The target is a DUF427 domain-containing protein from Micrococcaceae.

Target sequence: MVRAIWNGKVIAESEDTVMVEGNHYFPREAVNPLYLRESDMYSACPWKGQAGYHTLEVDGQVNVDAAWFYSEPKKRAAPIKDRIAFWRGVTIEA

Starting minibinder: GAEIYVDAAGNAHLRMAPPDRPVPEDPPQGETRRPIETAEEYERAAAAVLADARAWIARLEASRSERDRRKGRRWRRRLEEGQPELEAVAEELR

Structure prediction before any mutation:
């Protein structure tokens, strides 16, 4: 079981994560939607494609752009399509 | 804010934040950045990621969704506004 934890709450947990470049990518359905907010942050990787982002909000605390995902990844990155990964102080317990 | 960086594997990335905040200091994947040593190296990396970003923006602008078209126009403007910042990096490397 892999868990993503921030501000004392489990943001996501799953037995079915994909590991790419040292990051666990969680199925979107494993992420608690109560903590997700929209973000207009953008990034582009030449082999994964364009990433969108979510901001996390837990108990009134905000972690801007702390989650990213690829909704239309390039072919090499197909296994992470629509999965969510975390950074910016989100703790991963594996 | 806007930036281009190259990761340890040599892949070029583009990041663009909304106008009201800076691009975060660390990349979302937690990757170690590799220094870009020459203007020529930087320009090659930039050409690749900007082509992908422009293609993505064009797809949004051609979408049947008004929300997507508005998003595409917004990101095209942001890319145009950030381009002098990105070009200045090449000049600094000379």
């Amino acid at each position: 079981m892999v868990r993503a934890i921030w501000n004392g709450k489990v943001i996501a947990e799953s037995e079915d994560t994909v590991m790419v470049e040292g990051n666990h990518y969680f199925p979107r359905e494993a992420v608690n939607p109560l903590y997700l907010r929209e973000s207009d942050m953008y990034s582009a990787c030449p082999w994964k494609g364009q990433a969108g982002y979510h901001t996390l909000e837990v108990d009134g605390q905000v972690n801007v752009d702390a989650a990213w995902f690829y909704s239309e990844p390039k072919k090499r990155a197909a296994p992470i399509k629509d999965r969510i990964a975390f950074w910016r102080g989100v703790t991963i317990e594996a | 804010g806007a930036e281009i960086y190259v990761d340890a594997a040599g892949n070029a990335h583009l990041r663009m934040a909304p106008p009201d905040r800076p691009v975060p200091e660390d990349p979302p994947q937690g990757e170690t950045r590799r220094p870009i040593e020459t203007a020529e190296e930087y320009e090659r990396a930039a050409a690749a990621v900007l082509a992908d970003a422009r293609a993505w923006i064009a797809r949004l602008e051609a979408s049947r969704s008004e929300r997507d078209r508005r998003k595409g126009r917004r990101w095209r403007r942001r890319l145009e506004e950030g381009q002098p910042e990105l070009e200045a990096v090449a000049e600094e490397l000379r």

Every structure and outcome here is a computed prediction, not a laboratory measurement.

## Mutant 1

Problem: With phenylalanine in place of Leu14 and alanine in place of Arg78, is the binder predicted to bind better or worse than the template (the best design so far)?

Solution: Neither, so the starting design stays. On strand 2, phenylalanine keeps leucine's packing against target Tyr42 and its backbone hydrogen bond to target Ala44. On helix 2, alanine gives up only a marginal contact with target Asp40.

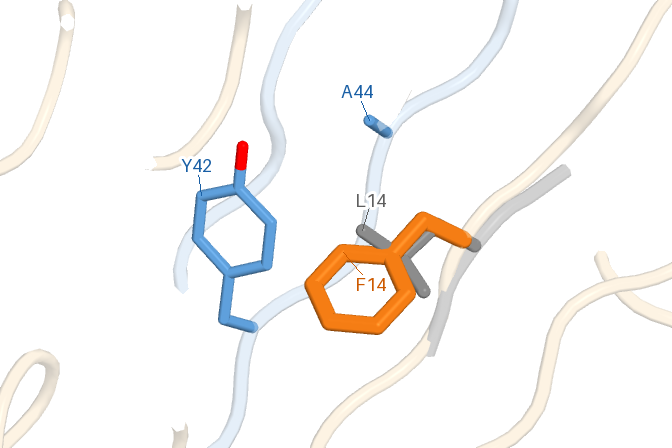
Phenylalanine (orange) in place of Leu14 (gray), with target Tyr42 and Ala44 (blue). Here and below, any dashes link polar atoms that lie close in one sampled model; the text counts only contacts that most of the models share.

## Mutant 2

Problem: What is the expected outcome of aspartate in place of binder Arg64?

Solution: Probably unchanged binding, and the template stays. Neither residue makes a lasting target contact from this loop, which may be why the charge reversal is tolerated.

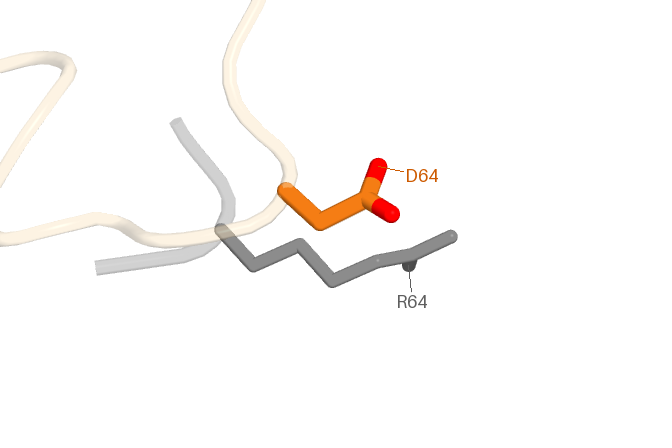
Aspartate in place of Arg64, with no target residue near enough to draw.

## Mutant 3

Problem: Should tyrosine in place of binder Trp75 weaken binding?

Solution: No, predicted binding is about the same, and the template stays. Either aromatic ring on helix 2 rests against target Asp40 and Tyr42, although binder Leu14 loses its packing with the latter.

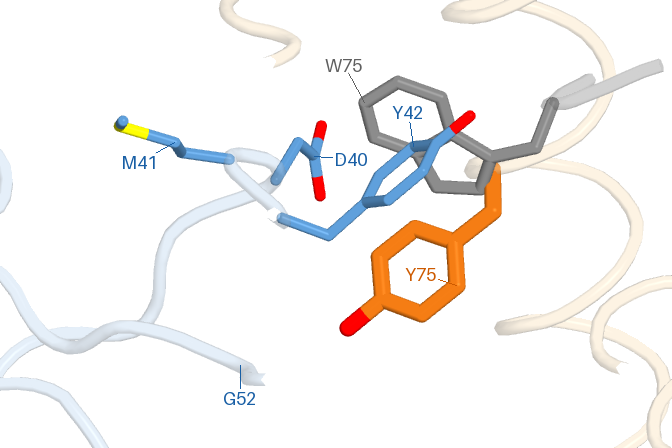
Tyrosine in place of Trp75, with target Asp40, Met41 and Tyr42.

## Mutant 4

Problem: What happens if the binder has tryptophan in place of Gln29 and glutamate in place of Trp56?

Solution: Modelled binding hardly changes, and neither replacement is kept. Loop residue 29 still meets target Trp68 but loses a backbone hydrogen bond to target Asn23. On helix 1, residue 56 keeps contact with target Gln50 but leaves target Tyr42.

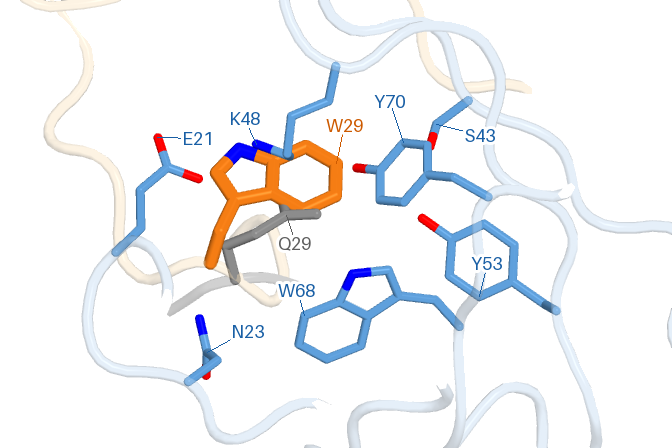
Tryptophan in place of Gln29, with target Asn23, Tyr53 and Trp68.

## Mutant 5

Problem: Does the binder fare better or worse with arginine in place of Leu14 and tyrosine in place of Arg59?

Solution: Far worse by prediction, so both are dropped. No reliable bound structure emerges. A charge at strand position 14 may disrupt hydrophobic packing with target Tyr42, but replacing Arg59 on helix 1, which grazes target Gln50 and Glu72, could contribute.

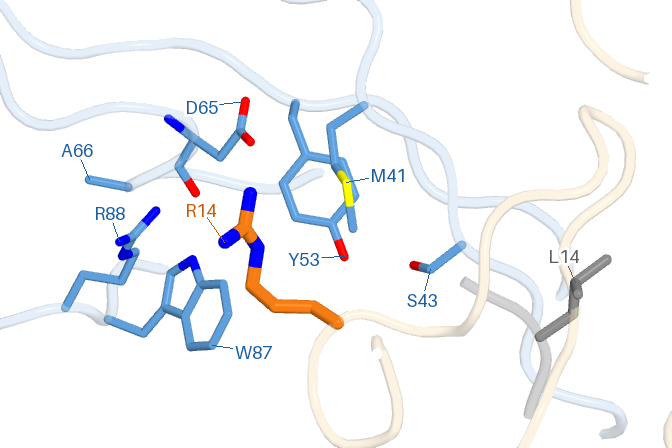
Arginine in place of Leu14, overlaid on the template's pose, with target Met41, Ser43 and Tyr53.

## Mutant 6

Problem: What should we expect from a binder with proline in place of Ala12 and glutamate in place of Gln29?

Solution: Probably similar binding, so the template stands. On strand 2, proline brushes target Pro46, as alanine does. Glutamate retains the backbone hydrogen bond to target Asn23 and trades packing with target Trp68 for a hydrogen bond to target Tyr70.

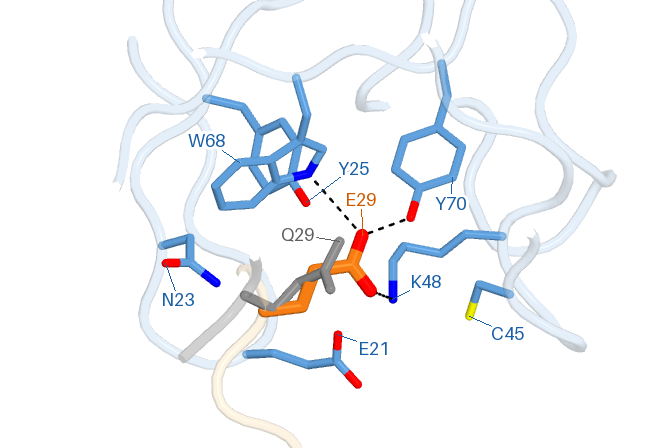
Glutamate in place of Gln29, with target Asn23, Trp68 and Tyr70.

## Mutant 7

Problem: Should a binder with leucine in place of Ala12 and aspartate in place of Glu31 bind worse than the template?

Solution: Yes, it is predicted to, and both are dropped. Its placement on the target is uncertain. Leucine may be too bulky beside target Pro46, though the change at loop position 31, near the like-charged target Glu21, could also matter.

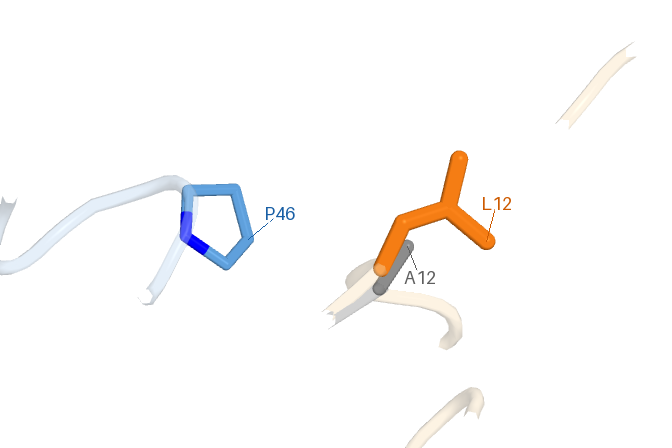
Leucine in place of Ala12, with target Pro46.

## Mutant 8

Problem: What happens with alanine in place of binder His13?

Solution: Predicted binding weakens, so histidine stays. In the template, its ring extends from strand 2 onto target Cys45 and Pro46. The mutant cannot be placed reliably, but a methyl group is probably too small to cover that patch.

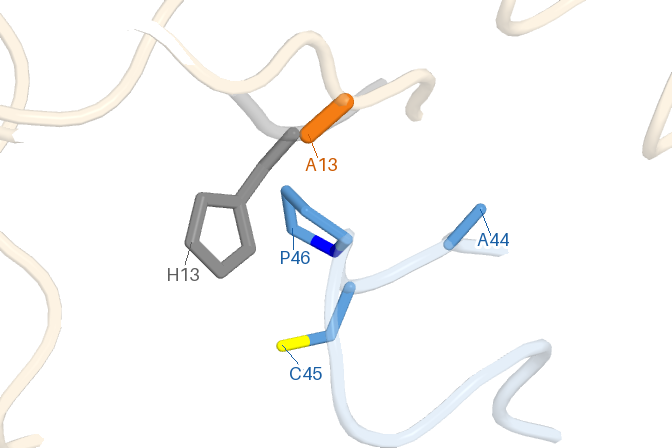
Alanine in place of His13, with target Ala44, Cys45 and Pro46.

## Mutant 9

Problem: Is the binder better or worse with glycine in place of Ala12 and proline in place of Ala17?

Solution: Better by prediction, and this becomes the template. Glycine still skims target Pro46. In the loop after strand 2, proline packs against target Met41, which alanine hardly reaches, and may stiffen the backbone. Binder Val49 also gains contact with target Ala44, while other contacts lapse. Neither replacement can be credited alone.

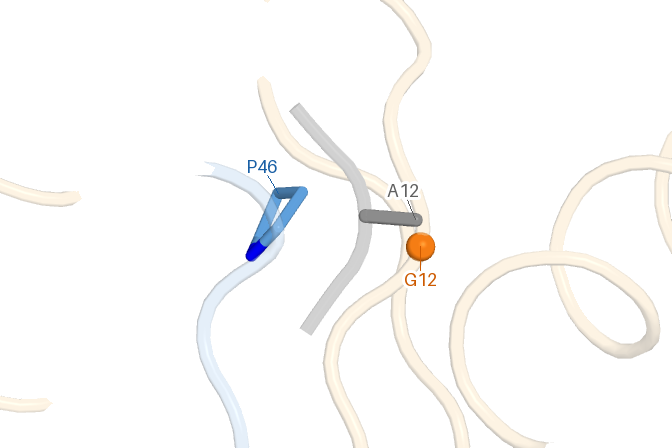
Glycine in place of Ala12, with target Pro46.

## Mutant 10

Problem: What is expected when the binder has valine in place of Gly12 and asparagine in place of Arg21?

Solution: Probably much weaker binding, so both are discarded. The bound arrangement is unresolved. In the template, loop residue Arg21 hydrogen-bonds to target Ser39, lies against target Val64 and forms a salt bridge with target Asp65. Short, neutral asparagine cannot do all that, and valine may also crowd target Pro46.

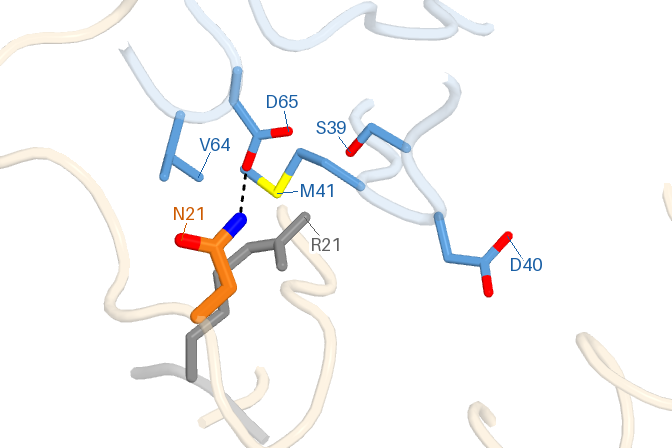
Asparagine in place of Arg21, with target Ser39, Val64 and Asp65.

## Mutant 11

Problem: Should a binder with arginine in place of Glu37 and tyrosine in place of Trp75 bind worse?

Solution: No, it is predicted to bind better, and both enter the template. Tyrosine touches target Asp40 as well as target Tyr42, while loop residue 37 has no consistent target contact before or after. Tyrosine alone is neutral in mutant 3, so the gain may reflect altered charge or the newer template.

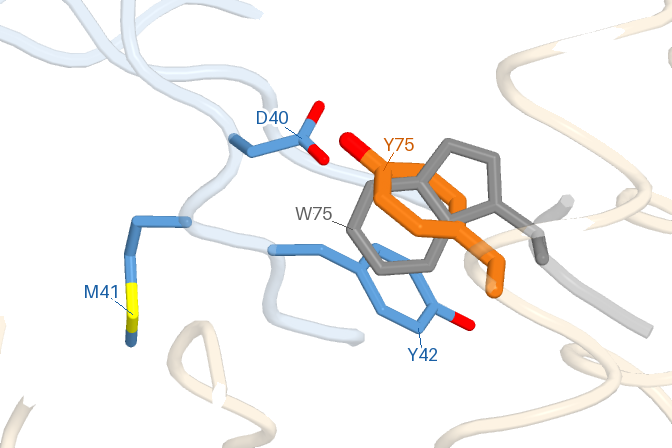
Tyrosine in place of Trp75, with target Asp40, Met41 and Tyr42.

## Mutant 12

Problem: What happens if the binder takes valine in place of Pro17 and methionine in place of Arg21?

Solution: Computed binding falls sharply, and neither is kept. Packing with target Met41 and Val64 survives, but methionine loses the hydrogen bond to target Ser39 and the salt bridge to target Asp65. Those losses are a plausible cause, though removing proline may contribute.

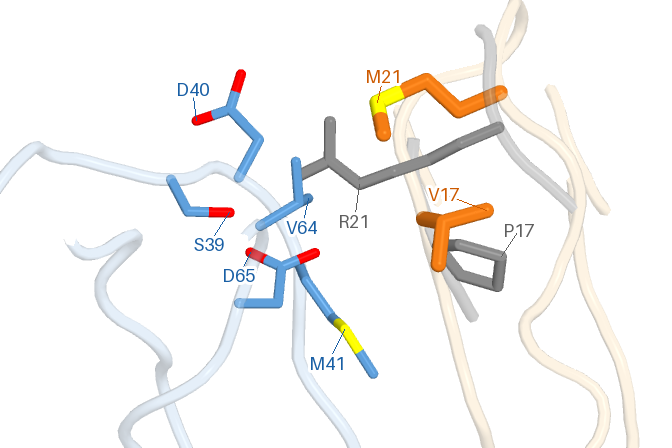
Methionine in place of Arg21 and valine in place of Pro17, with target Ser39, Met41, Val64 and Asp65.

## Mutant 13

Problem: Does glutamine in place of binder Pro17 make predicted binding better or worse?

Solution: Worse, so proline stays. Glutamine still contacts target Met41, but binder Pro18 no longer does, and binder Arg21 loses its hydrogen bond to target Ser39. This suggests that proline's rigid ring helps position its neighbours.

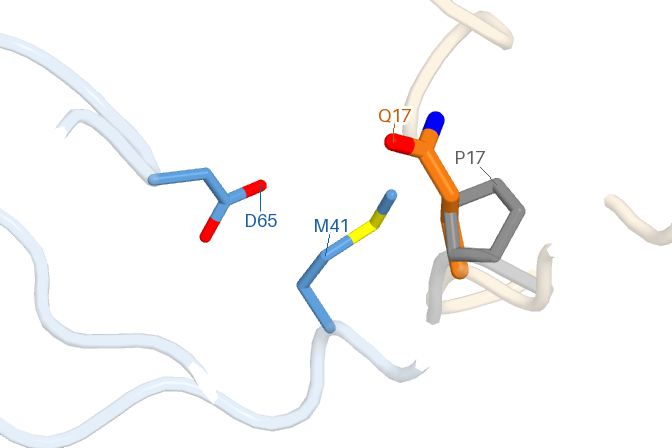
Glutamine in place of Pro17, with target Met41 and Asp65.

## Mutant 14

Problem: What is the expected effect of alanine in place of binder Gly82?

Solution: Probably improved binding, and alanine joins the template. Neither residue has a regular target contact, but binder Arg15 now meets target Met41, and binder Ala53 meets target Tyr42. Alanine favors helices more than glycine does, so it may steady helix 2.

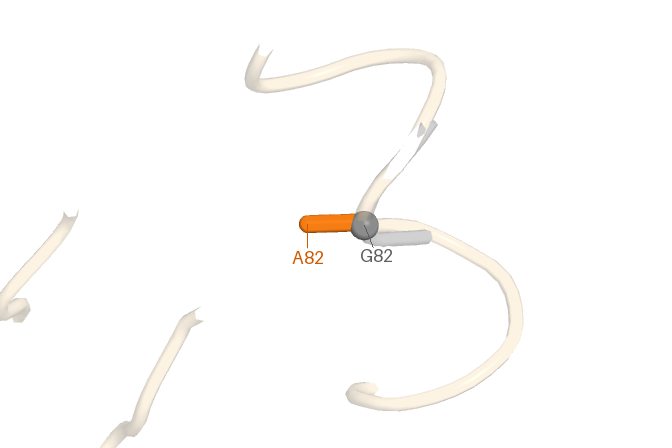
Alanine in place of Gly82, with no target residue near enough to draw.

## Mutant 15

Problem: Should the binder do worse with tryptophan in place of Tyr75 and arginine in place of Glu80?

Solution: Yes, modelled binding is weaker, and the template stays. Tryptophan touches target Asp40 and Met41 in addition to target Tyr42, while residue 80 on helix 2 holds no target contact either way. The contacts do not explain the decline.

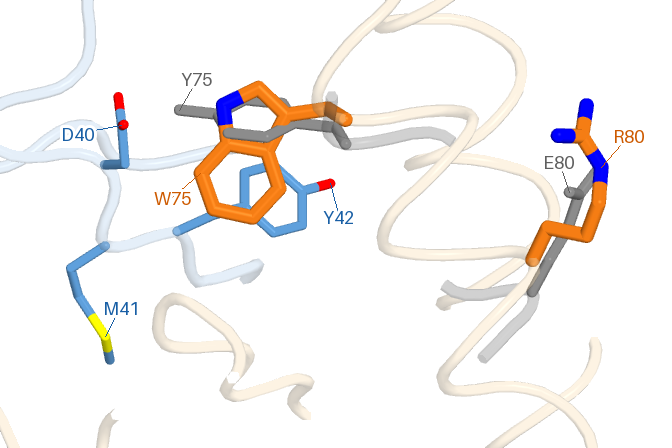
Tryptophan in place of Tyr75 and arginine in place of Glu80, with target Asp40, Met41 and Tyr42.

## Mutant 16

Problem: What happens with lysine in place of binder Arg74?

Solution: Predicted binding is roughly unchanged, and arginine stays. Both positive side chains form a salt bridge from helix 2 to target Asp40, so either seems sufficient.

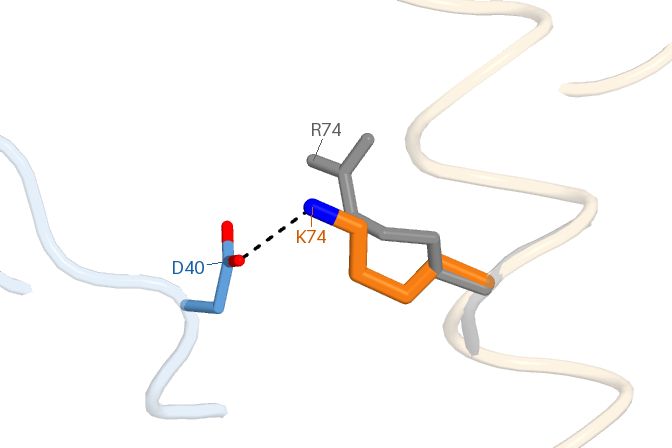
Lysine in place of Arg74, with target Asp40.

## What the predictions favor

The best design is mutant 14, predicted to bind far better than the start. It carries Gly12, Pro17, Arg37, Tyr75 and Ala82.

Final sequence: GAEIYVDAAGNGHLRMPPPDRPVPEDPPQGETRRPIRTAEEYERAAAAVLADARAWIARLEASRSERDRRKGRRYRRRLEEAQPELEAVAEELR

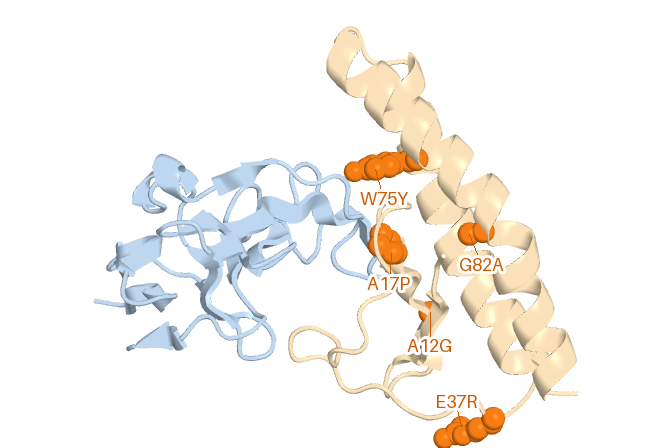
The final complex, with the target pale blue, the binder pale orange and the changed side chains as orange spheres.

The predictions favor a binder strand whose residues 14 and 16 form backbone hydrogen bonds with target Ala44 and Tyr42. On that strand, His13 covers target Cys45 and Pro46, and leucine or phenylalanine suits position 14. The following loop does best with Pro17 against target Met41 and Arg21 reaching target Ser39 and Asp65. Helix 2 does well with a positive residue at 74 facing target Asp40, tyrosine at 75 against target Tyr42, and alanine at 82.

In the binder, the predictions argue against alanine at 13 and glutamine at 17. From paired replacements only, they also caution against leucine or valine at 12, arginine at 14 and a neutral residue at 21.